# Reshaping a minibinder's interface with CheY

The starting design was an 85-residue minibinder that laid its first two helices, and the loop between them, against a response regulator receiver domain protein (CheY) from Pararhodospirillum photometricum.

Target sequence: MHRSTLTLPLCLEALMAQILLVDDVRLVRATLAKFLASVGHEVAQTDSVAAALNHVESHPVHLVITDLWMPEADGRTLIRTLAQRRPRLPVIAITGGSPGITETDSLEVALAAGAVSVLMKPVTRQDLLGAVDQALCSVRESAAR

Starting binder: MKRILEKLYINLKAGVEWYKKDKEAFLEHSKGLPEYVEEVEEKISPEDREELKEMLKKYKEYFENGEPEKAKEVVKEFYEKMKNR

Predicted complex (target, then binder):
Amino acid sequence: MHRSTLTLPLCLEALMAQILLVDDVRLVRATLAKFLASVGHEVAQTDSVAAALNHVESHPVHLVITDLWMPEADGRTLIRTLAQRRPRLPVIAITGGSPGITETDSLEVALAAGAVSVLMKPVTRQDLLGAVDQALCSVRESAAR
Amino acid sequence: MKRILEKLYINLKAGVEWYKKDKEAFLEHSKGLPEYVEEVEEKISPEDREELKEMLKKYKEYFENGEPEKAKEVVKEFYEKMKNR
Repeated sequence: MHRSTLTLPLCLEALMAQILLVDDVRLVRATLAKFLASVGHEVAQTDSVAAALNHVESHPVHLVITDLWMPEADGRTLIRTLAQRRPRLPVIAITGGSPGITETDSLEVALAAGAVSVLMKPVTRQDLLGAVDQALCSVRESAAR
Repeated sequence: MKRILEKLYINLKAGVEWYKKDKEAFLEHSKGLPEYVEEVEEKISPEDREELKEMLKKYKEYFENGEPEKAKEVVKEFYEKMKNR
């Protein structure tokens, strides 16, 4: 006999959201932004922590996606700052296997800073959209309470 | 200049990895590459531009031949050469 947990939300439709994508590697950022836009999200792009924080302060944002290890920007600072200032704003971190930094260490750092999930490079379209759907669904679930 | 070449390396490496795991991402990345390369070329020496063009020609040929690991090698070789100059 299947026992249903009726308290679990059911997210049946594509969520249209305003997403901020932060990555200083322009071509990678543009590719990911295209995928997000292809399913109806509005995507703003920034290449620095300062620009990202300014954008969040000035515009409605439902989700932030940020590279963790940017050569000229510290994604950890962005995640930690947003977790303190906007605790209900989900943040997805993107990280790669860089020499000298293990995947496990990168995962732990992102989660400790406050990211709700972590995507490993190369970020596929399927993994990107799946993580976004999960993050947005969790927020709506919490807000419906 | 080193940051420009580091970002170029990261971008081209992403193309190799997407070729292997997500052809749609690879194709979208490829559409943006010519404009991005022009931006990089404007910020490096004429001597380095010729080496970049030669590397990119091989990079593209390796994908056309289904040889992504060779594309990865040529990008890495280029980056290491430029980093040591």

Nothing here was measured: the structures were predicted, and each swap was judged by how the model rated the resulting interface.

On the binder's first helix, Asn11 and Trp18 hydrogen bonded to the target's backbone, as did Asp22 in the loop. The second helix covered the target's Leu27, Thr31 and Phe35. Salt bridges reached the target's Arg26, Glu72 and Arg125.

## 1. Gly32 to Trp and Leu33 to Tyr

Both swaps lay in the binder's second helix, where Gly32 grazed the target's Leu27 and Leu33 rested against it. The variant ranked worse than the start. Trp32 took up the Leu27 contact while Tyr33 mostly relinquished it. Binder His29 gained contacts, but Arg3 lost its salt bridge and Asn11 a backbone hydrogen bond, suggesting that the added bulk shifted the binder.

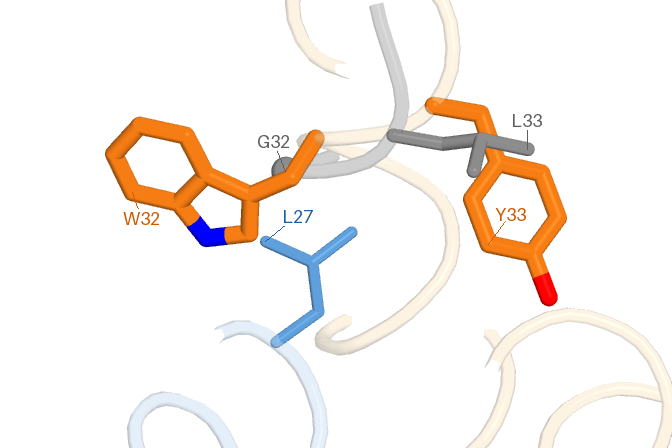
Gly32 to Trp and Leu33 to Tyr beside Leu27, with old side chains gray, new ones orange and target residues blue. Each close-up shows one of several predicted models, with close polar atoms joined by dashes; the description keeps to bonds found in a majority of the models.

## 2. Asn11 to Tyr

The binder's Asn11 sat against target Val25 and Leu27 and hydrogen bonded to the backbone of Leu27 and Val28. With tyrosine there, predicted binding was far worse. The model could not place the binder reliably, probably because a large ring cannot reproduce a short amide's close approach to the backbone.

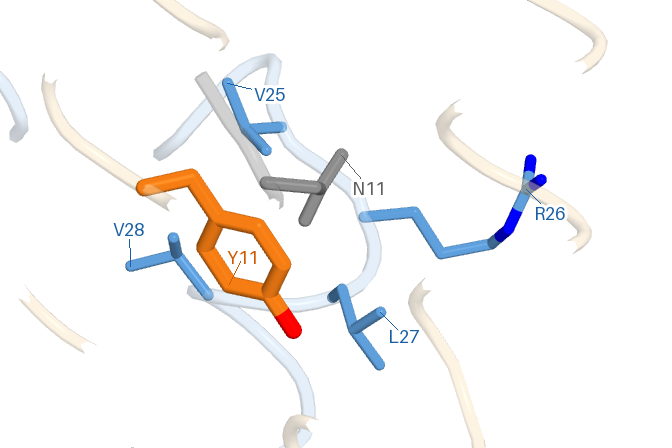
Asn11 to Tyr, with target Val25, Arg26, Leu27 and Val28.

## 3. Glu24 to Lys

Early in the second helix, Glu24 leaned on the target's Phe35 and formed a salt bridge with its Arg125. Reversing the charge made the design rank worse. Lysine only brushed Phe35 and the bridge was gone; a positive charge near Arg125 presumably added repulsion.

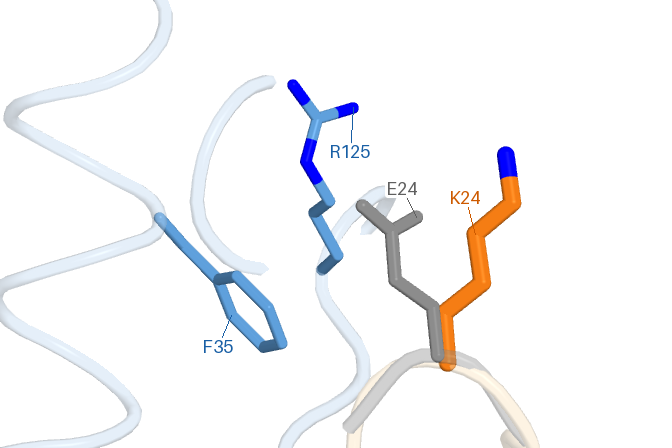
Glu24 to Lys, with target Phe35 and Arg125.

## 4. Arg3 to Ala and Asp22 to Leu

Arg3, in the first helix, paired with target Glu72, while the loop's Asp22 touched target Thr124 and hydrogen bonded to the backbone of Arg125. By the model, this variant was far less likely to bind. No dependable complex emerged. Both swaps removed polar interactions, and this variant alone could not apportion the damage.

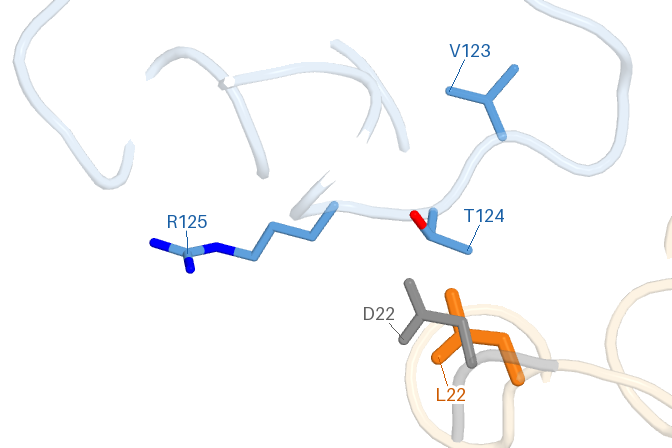
Asp22 to Leu, with target Val123, Thr124 and Arg125.

## 5. Glu17 to Asp and Lys23 to Arg

Glu17, in the first helix, lay against target Pro122, whereas Lys23, in the second, had no consistent partner on the target. The pair ranked better and became the current lead. Asp17 still met Pro122, and Arg23 still made no lasting contact. The contacts did not explain the gain, and neither swap could be credited alone.

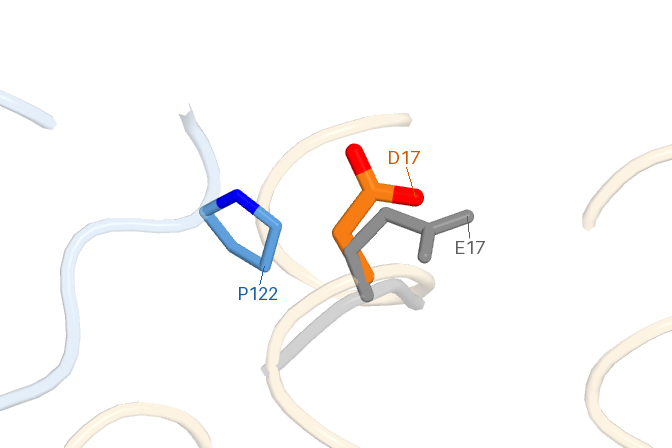
Glu17 to Asp beside target Pro122.

## 6. Ala25 to Tyr

The methyl group of Ala25, on the second helix, sat against the target's Phe35. Tyrosine ranked far worse than the current lead and left the binder's position uncertain. The helix likely approached Phe35 too closely to admit another ring.

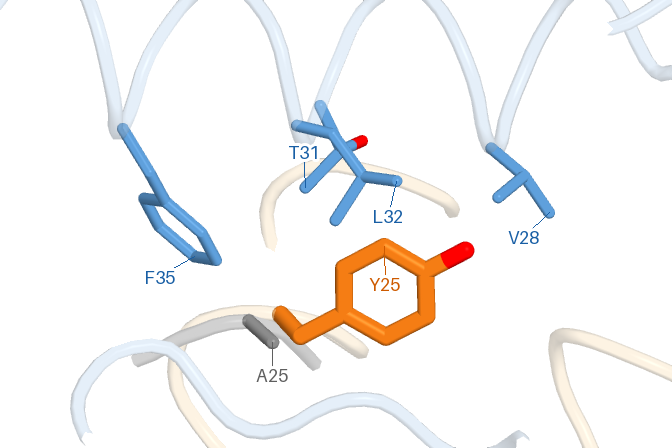
Ala25 to Tyr among target Val28, Thr31, Leu32 and Phe35.

## 7. Lys7 to His

From the first helix, Lys7 made a salt bridge to target Glu72. The ranking was essentially unchanged, and the swap was not kept. Histidine instead touched and hydrogen bonded to target Asp24, with some repacking elsewhere. One polar interaction apparently compensated for the other.

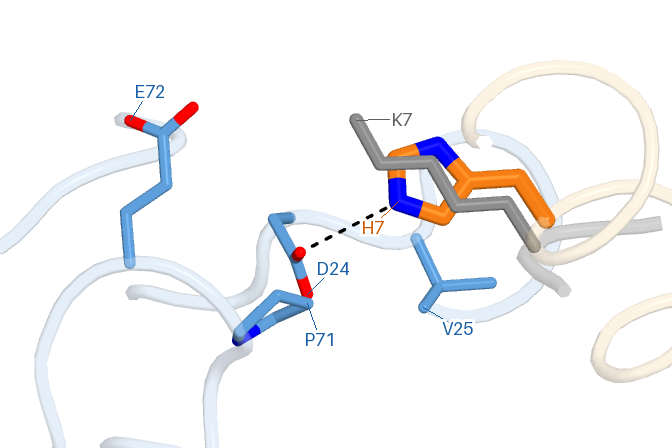
Lys7 to His, with target Asp24, Val25, Pro71 and Glu72.

## 8. Asp22 to Val

This time the loop aspartate, which engaged target Thr124 and the Arg125 backbone, was changed alone. The variant was predicted to bind far worse, and it had no trustworthy docking. Valine's side chain cannot accept a hydrogen bond, so losing the backbone interaction was a plausible cause.

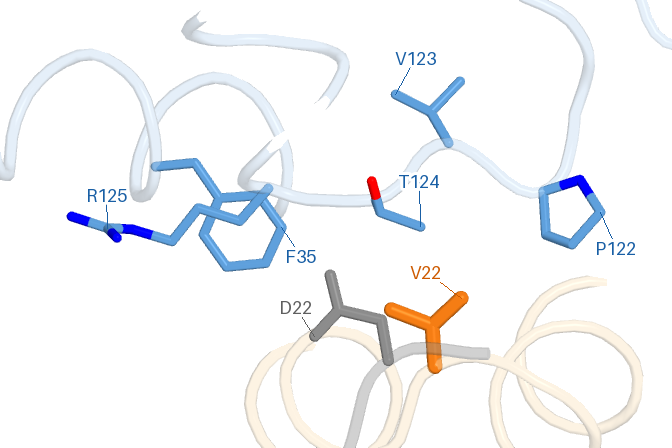
Asp22 to Val, with target Phe35 and Pro122 through Arg125.

## 9. Asp22 to Pro

Proline next replaced the same aspartate at the target's Arg125 backbone. It too ranked far worse, with no settled arrangement on the target. Proline may have distorted the loop, but the simplest reading was that it lacked the carboxylate, just as leucine and valine had.

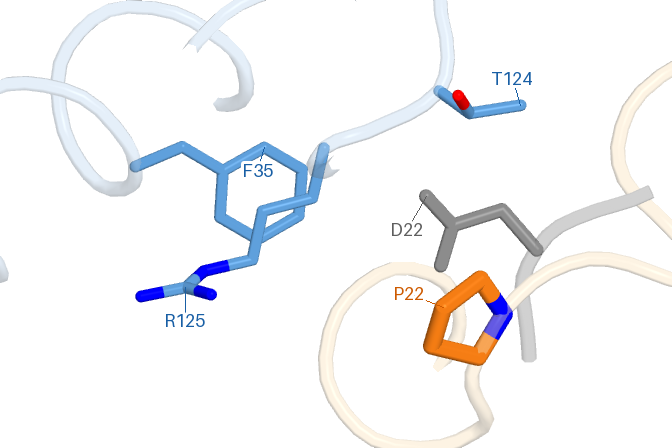
Asp22 to Pro laid onto the earlier design's pose, with target Phe35, Thr124 and Arg125.

## 10. Asn11 to Gln and Asp17 to Tyr

Along the first helix, Asn11 held the target's backbone around Leu27, and Asp17 contacted its Pro122. Together the swaps made binding far less likely, by the model, which found no convincing placement. Glutamine's extra methylene may have put the amide out of register, although the tyrosine could also have been responsible.

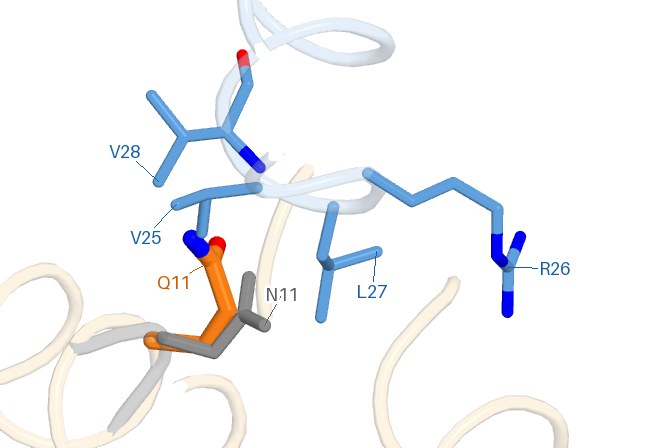
Asn11 to Gln superposed on the earlier design's pose, with target Val25 through Val28.

## 11. Tyr36 to Ile

Tyr36, farther along the second helix, lay across target Arg26 and Leu27. Isoleucine ranked worse. It reached both residues, but binder Asn11 lost its hydrogen bond to the target's Val28 backbone. A compact, branched side chain probably covered this surface less well than a flat ring.

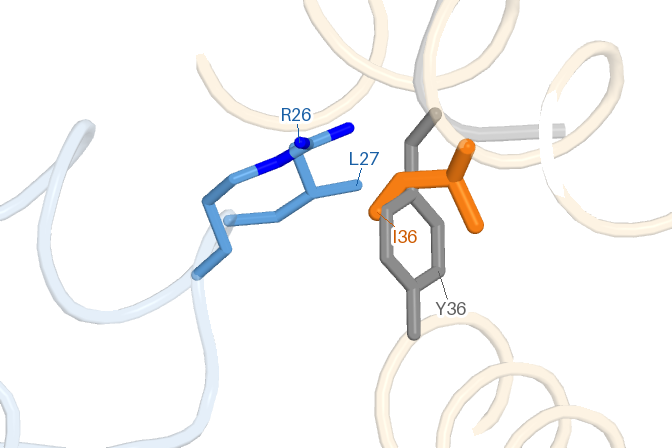
Tyr36 to Ile, with target Arg26 and Leu27.

## 12. Lys21 to Tyr

At the end of the first helix, Lys21 rested on target Pro122. The model predicted worse binding for this variant. Tyrosine kept the proline contact and nothing else changed in the contacts, leaving no evident explanation.

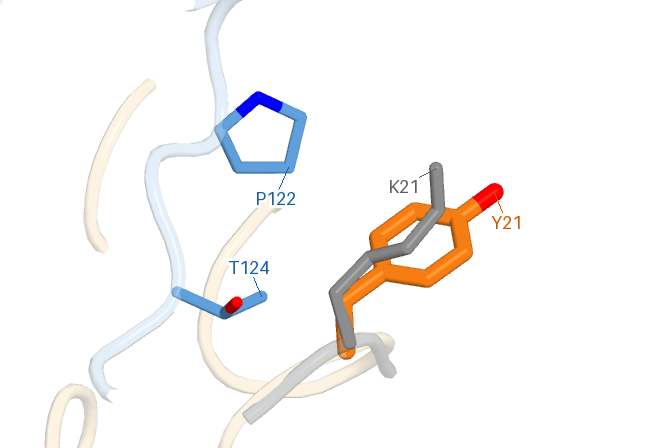
Lys21 to Tyr, with target Pro122 and Thr124.

## 13. Glu39 to Asp

Glu39, in the second helix, formed a salt bridge with target Arg26. The shorter acid ranked better and joined Asp17 and Arg23 in the current lead. The bridge persisted, although binder Asn11 lost its bond to the target's Val28 backbone. Aspartate may have held the charge pair with less flexibility, but the contacts themselves showed no advantage.

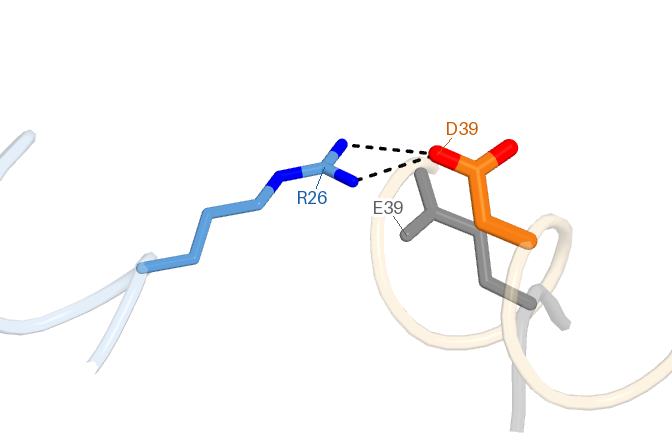
Glu39 to Asp beside target Arg26.

## 14. Tyr36 to Gln

Here a flexible amide replaced the binder's ring over target Arg26 and Leu27. The variant ranked far worse than the current lead. Glutamine only skimmed those residues, and binder Asn11 lost its contact with target Val25 and its bond to the Leu27 backbone. New links from binder Arg3 and Lys7 to target Asp24 did not compensate. Losing the nonpolar cover seemed to unsettle the neighboring interface.

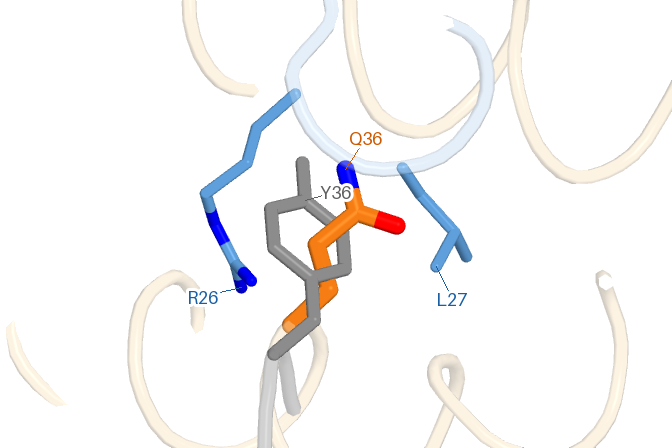
Tyr36 to Gln, with target Arg26 and Leu27.

## 15. Asp17 to Ser

The binder's Asp17 had retained the contact with target Pro122. Serine was predicted to bind worse, even though it also touched Pro122 and binder Asn11 regained its bond to the target's Val28 backbone. Aspartate's charge or size may have mattered, but the contacts did not account for the drop.

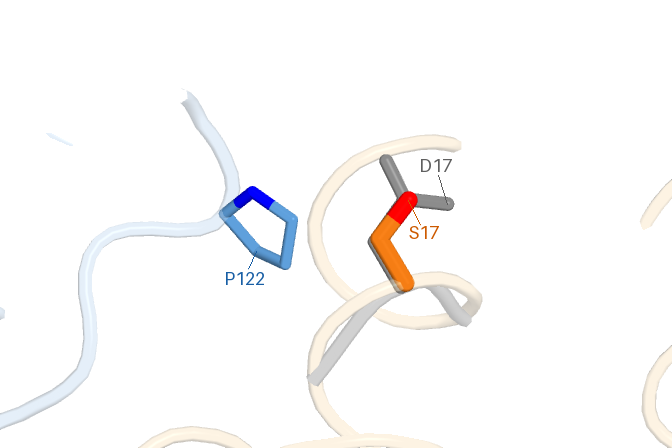
Asp17 to Ser beside target Pro122.

## 16. Tyr36 to Leu

Leucine now took the place of the binder's tyrosine against target Arg26 and Leu27. This ranked worse, with both contacts preserved. Taken with isoleucine and glutamine, it suggested that hydrophobic bulk did part of the job, while tyrosine's broad ring did it better.

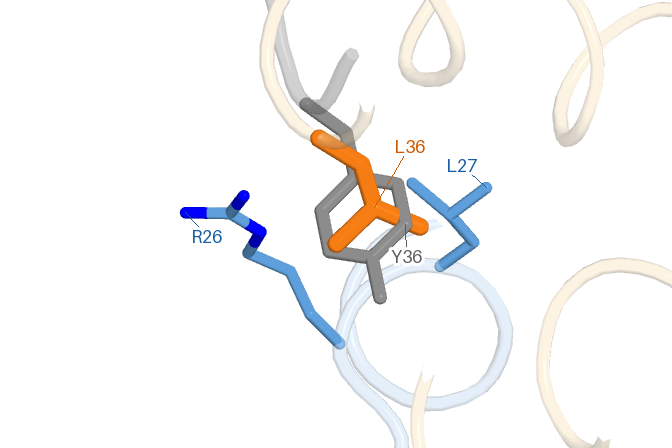
Tyr36 to Leu, with target Arg26 and Leu27.

## 17. Trp18 to Arg and Asp39 to Asn

The binder's Trp18 nestled against target Val28 and Thr31 and hydrogen bonded to the Val123 backbone; its Asp39 paired with target Arg26. Predicted binding was far worse, and the complex was no longer well defined. Putting a charge on a largely nonpolar patch and neutralizing a salt bridge partner could each have hurt, and their effects were not separated.

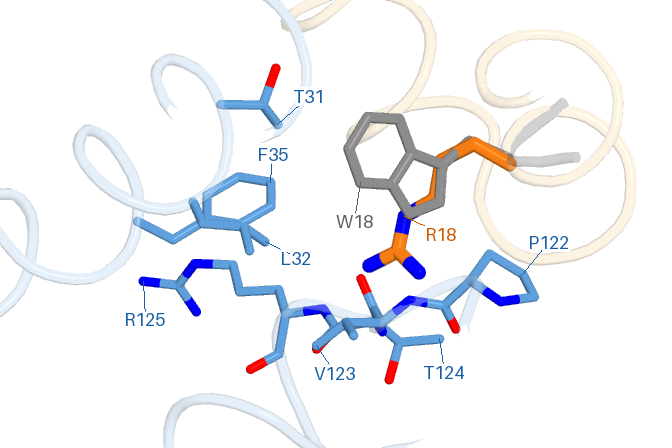
Trp18 to Arg laid onto the earlier design's pose, with target Thr31, Leu32, Phe35 and Pro122 through Arg125.

## 18. Gly32 to Leu

Gly32, in the second helix, made only glancing contact with target Leu27. With leucine the design ranked better, and the swap was kept. The new side chain settled against target Ala30, plausibly adding hydrophobic contact while steadying the helix. Tryptophan had been tried here only alongside Leu33 to Tyr, so that earlier result did not establish a size limit.

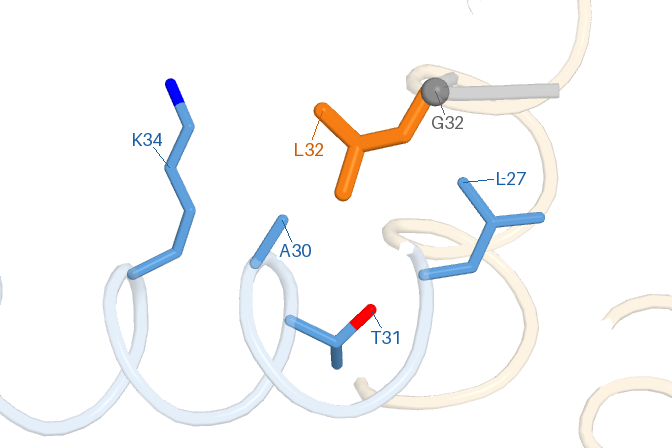
Gly32 to Leu, with target Leu27, Ala30, Thr31 and Lys34.

## The final design and what the target wants

The best design came from variant 18 and carried Glu17 to Asp, Lys23 to Arg, Gly32 to Leu and Glu39 to Asp. It ranked far better than the start, with a confidently predicted interface.

Final binder: MKRILEKLYINLKAGVDWYKKDREAFLEHSKLLPEYVEDVEEKISPEDREELKEMLKKYKEYFENGEPEKAKEVVKEFYEKMKNR

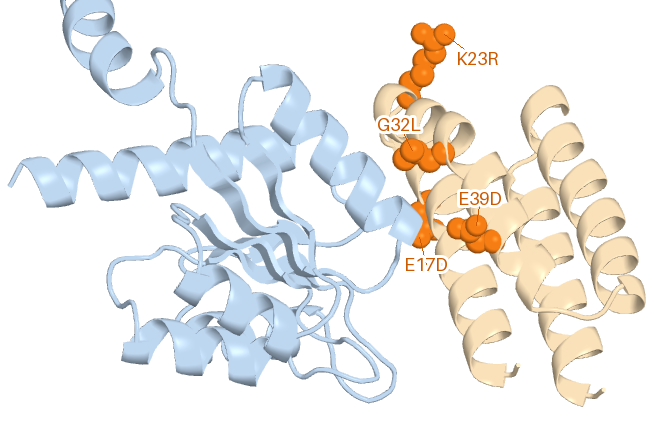
The whole final complex, with the target pale blue, the binder pale orange and side chains that differ from the start as orange spheres.

The predictions favored short polar side chains meeting the target's backbone: the binder's Asn11 near target Leu27, and its Asp22 at target Arg125. Around these they favored tyrosine at binder position 36 over target Arg26 and Leu27, a small residue at 25 against target Phe35, and leucine at 32 against target Ala30. The binder's Trp18 also looked central, although it was never changed alone.

Acids were preferred at binder positions 24 and 39, facing the target's arginines, with aspartate ahead of glutamate at 39. Beside target Pro122, the binder's Asp17 outranked serine and its Lys21 outranked tyrosine, while position 7 accepted lysine or histidine. By the model, the changes to avoid were a bulky ring at 11 or 25, a nonpolar residue at 22, a positive charge at 24, and giving up the ring at 36, especially for a flexible polar side chain.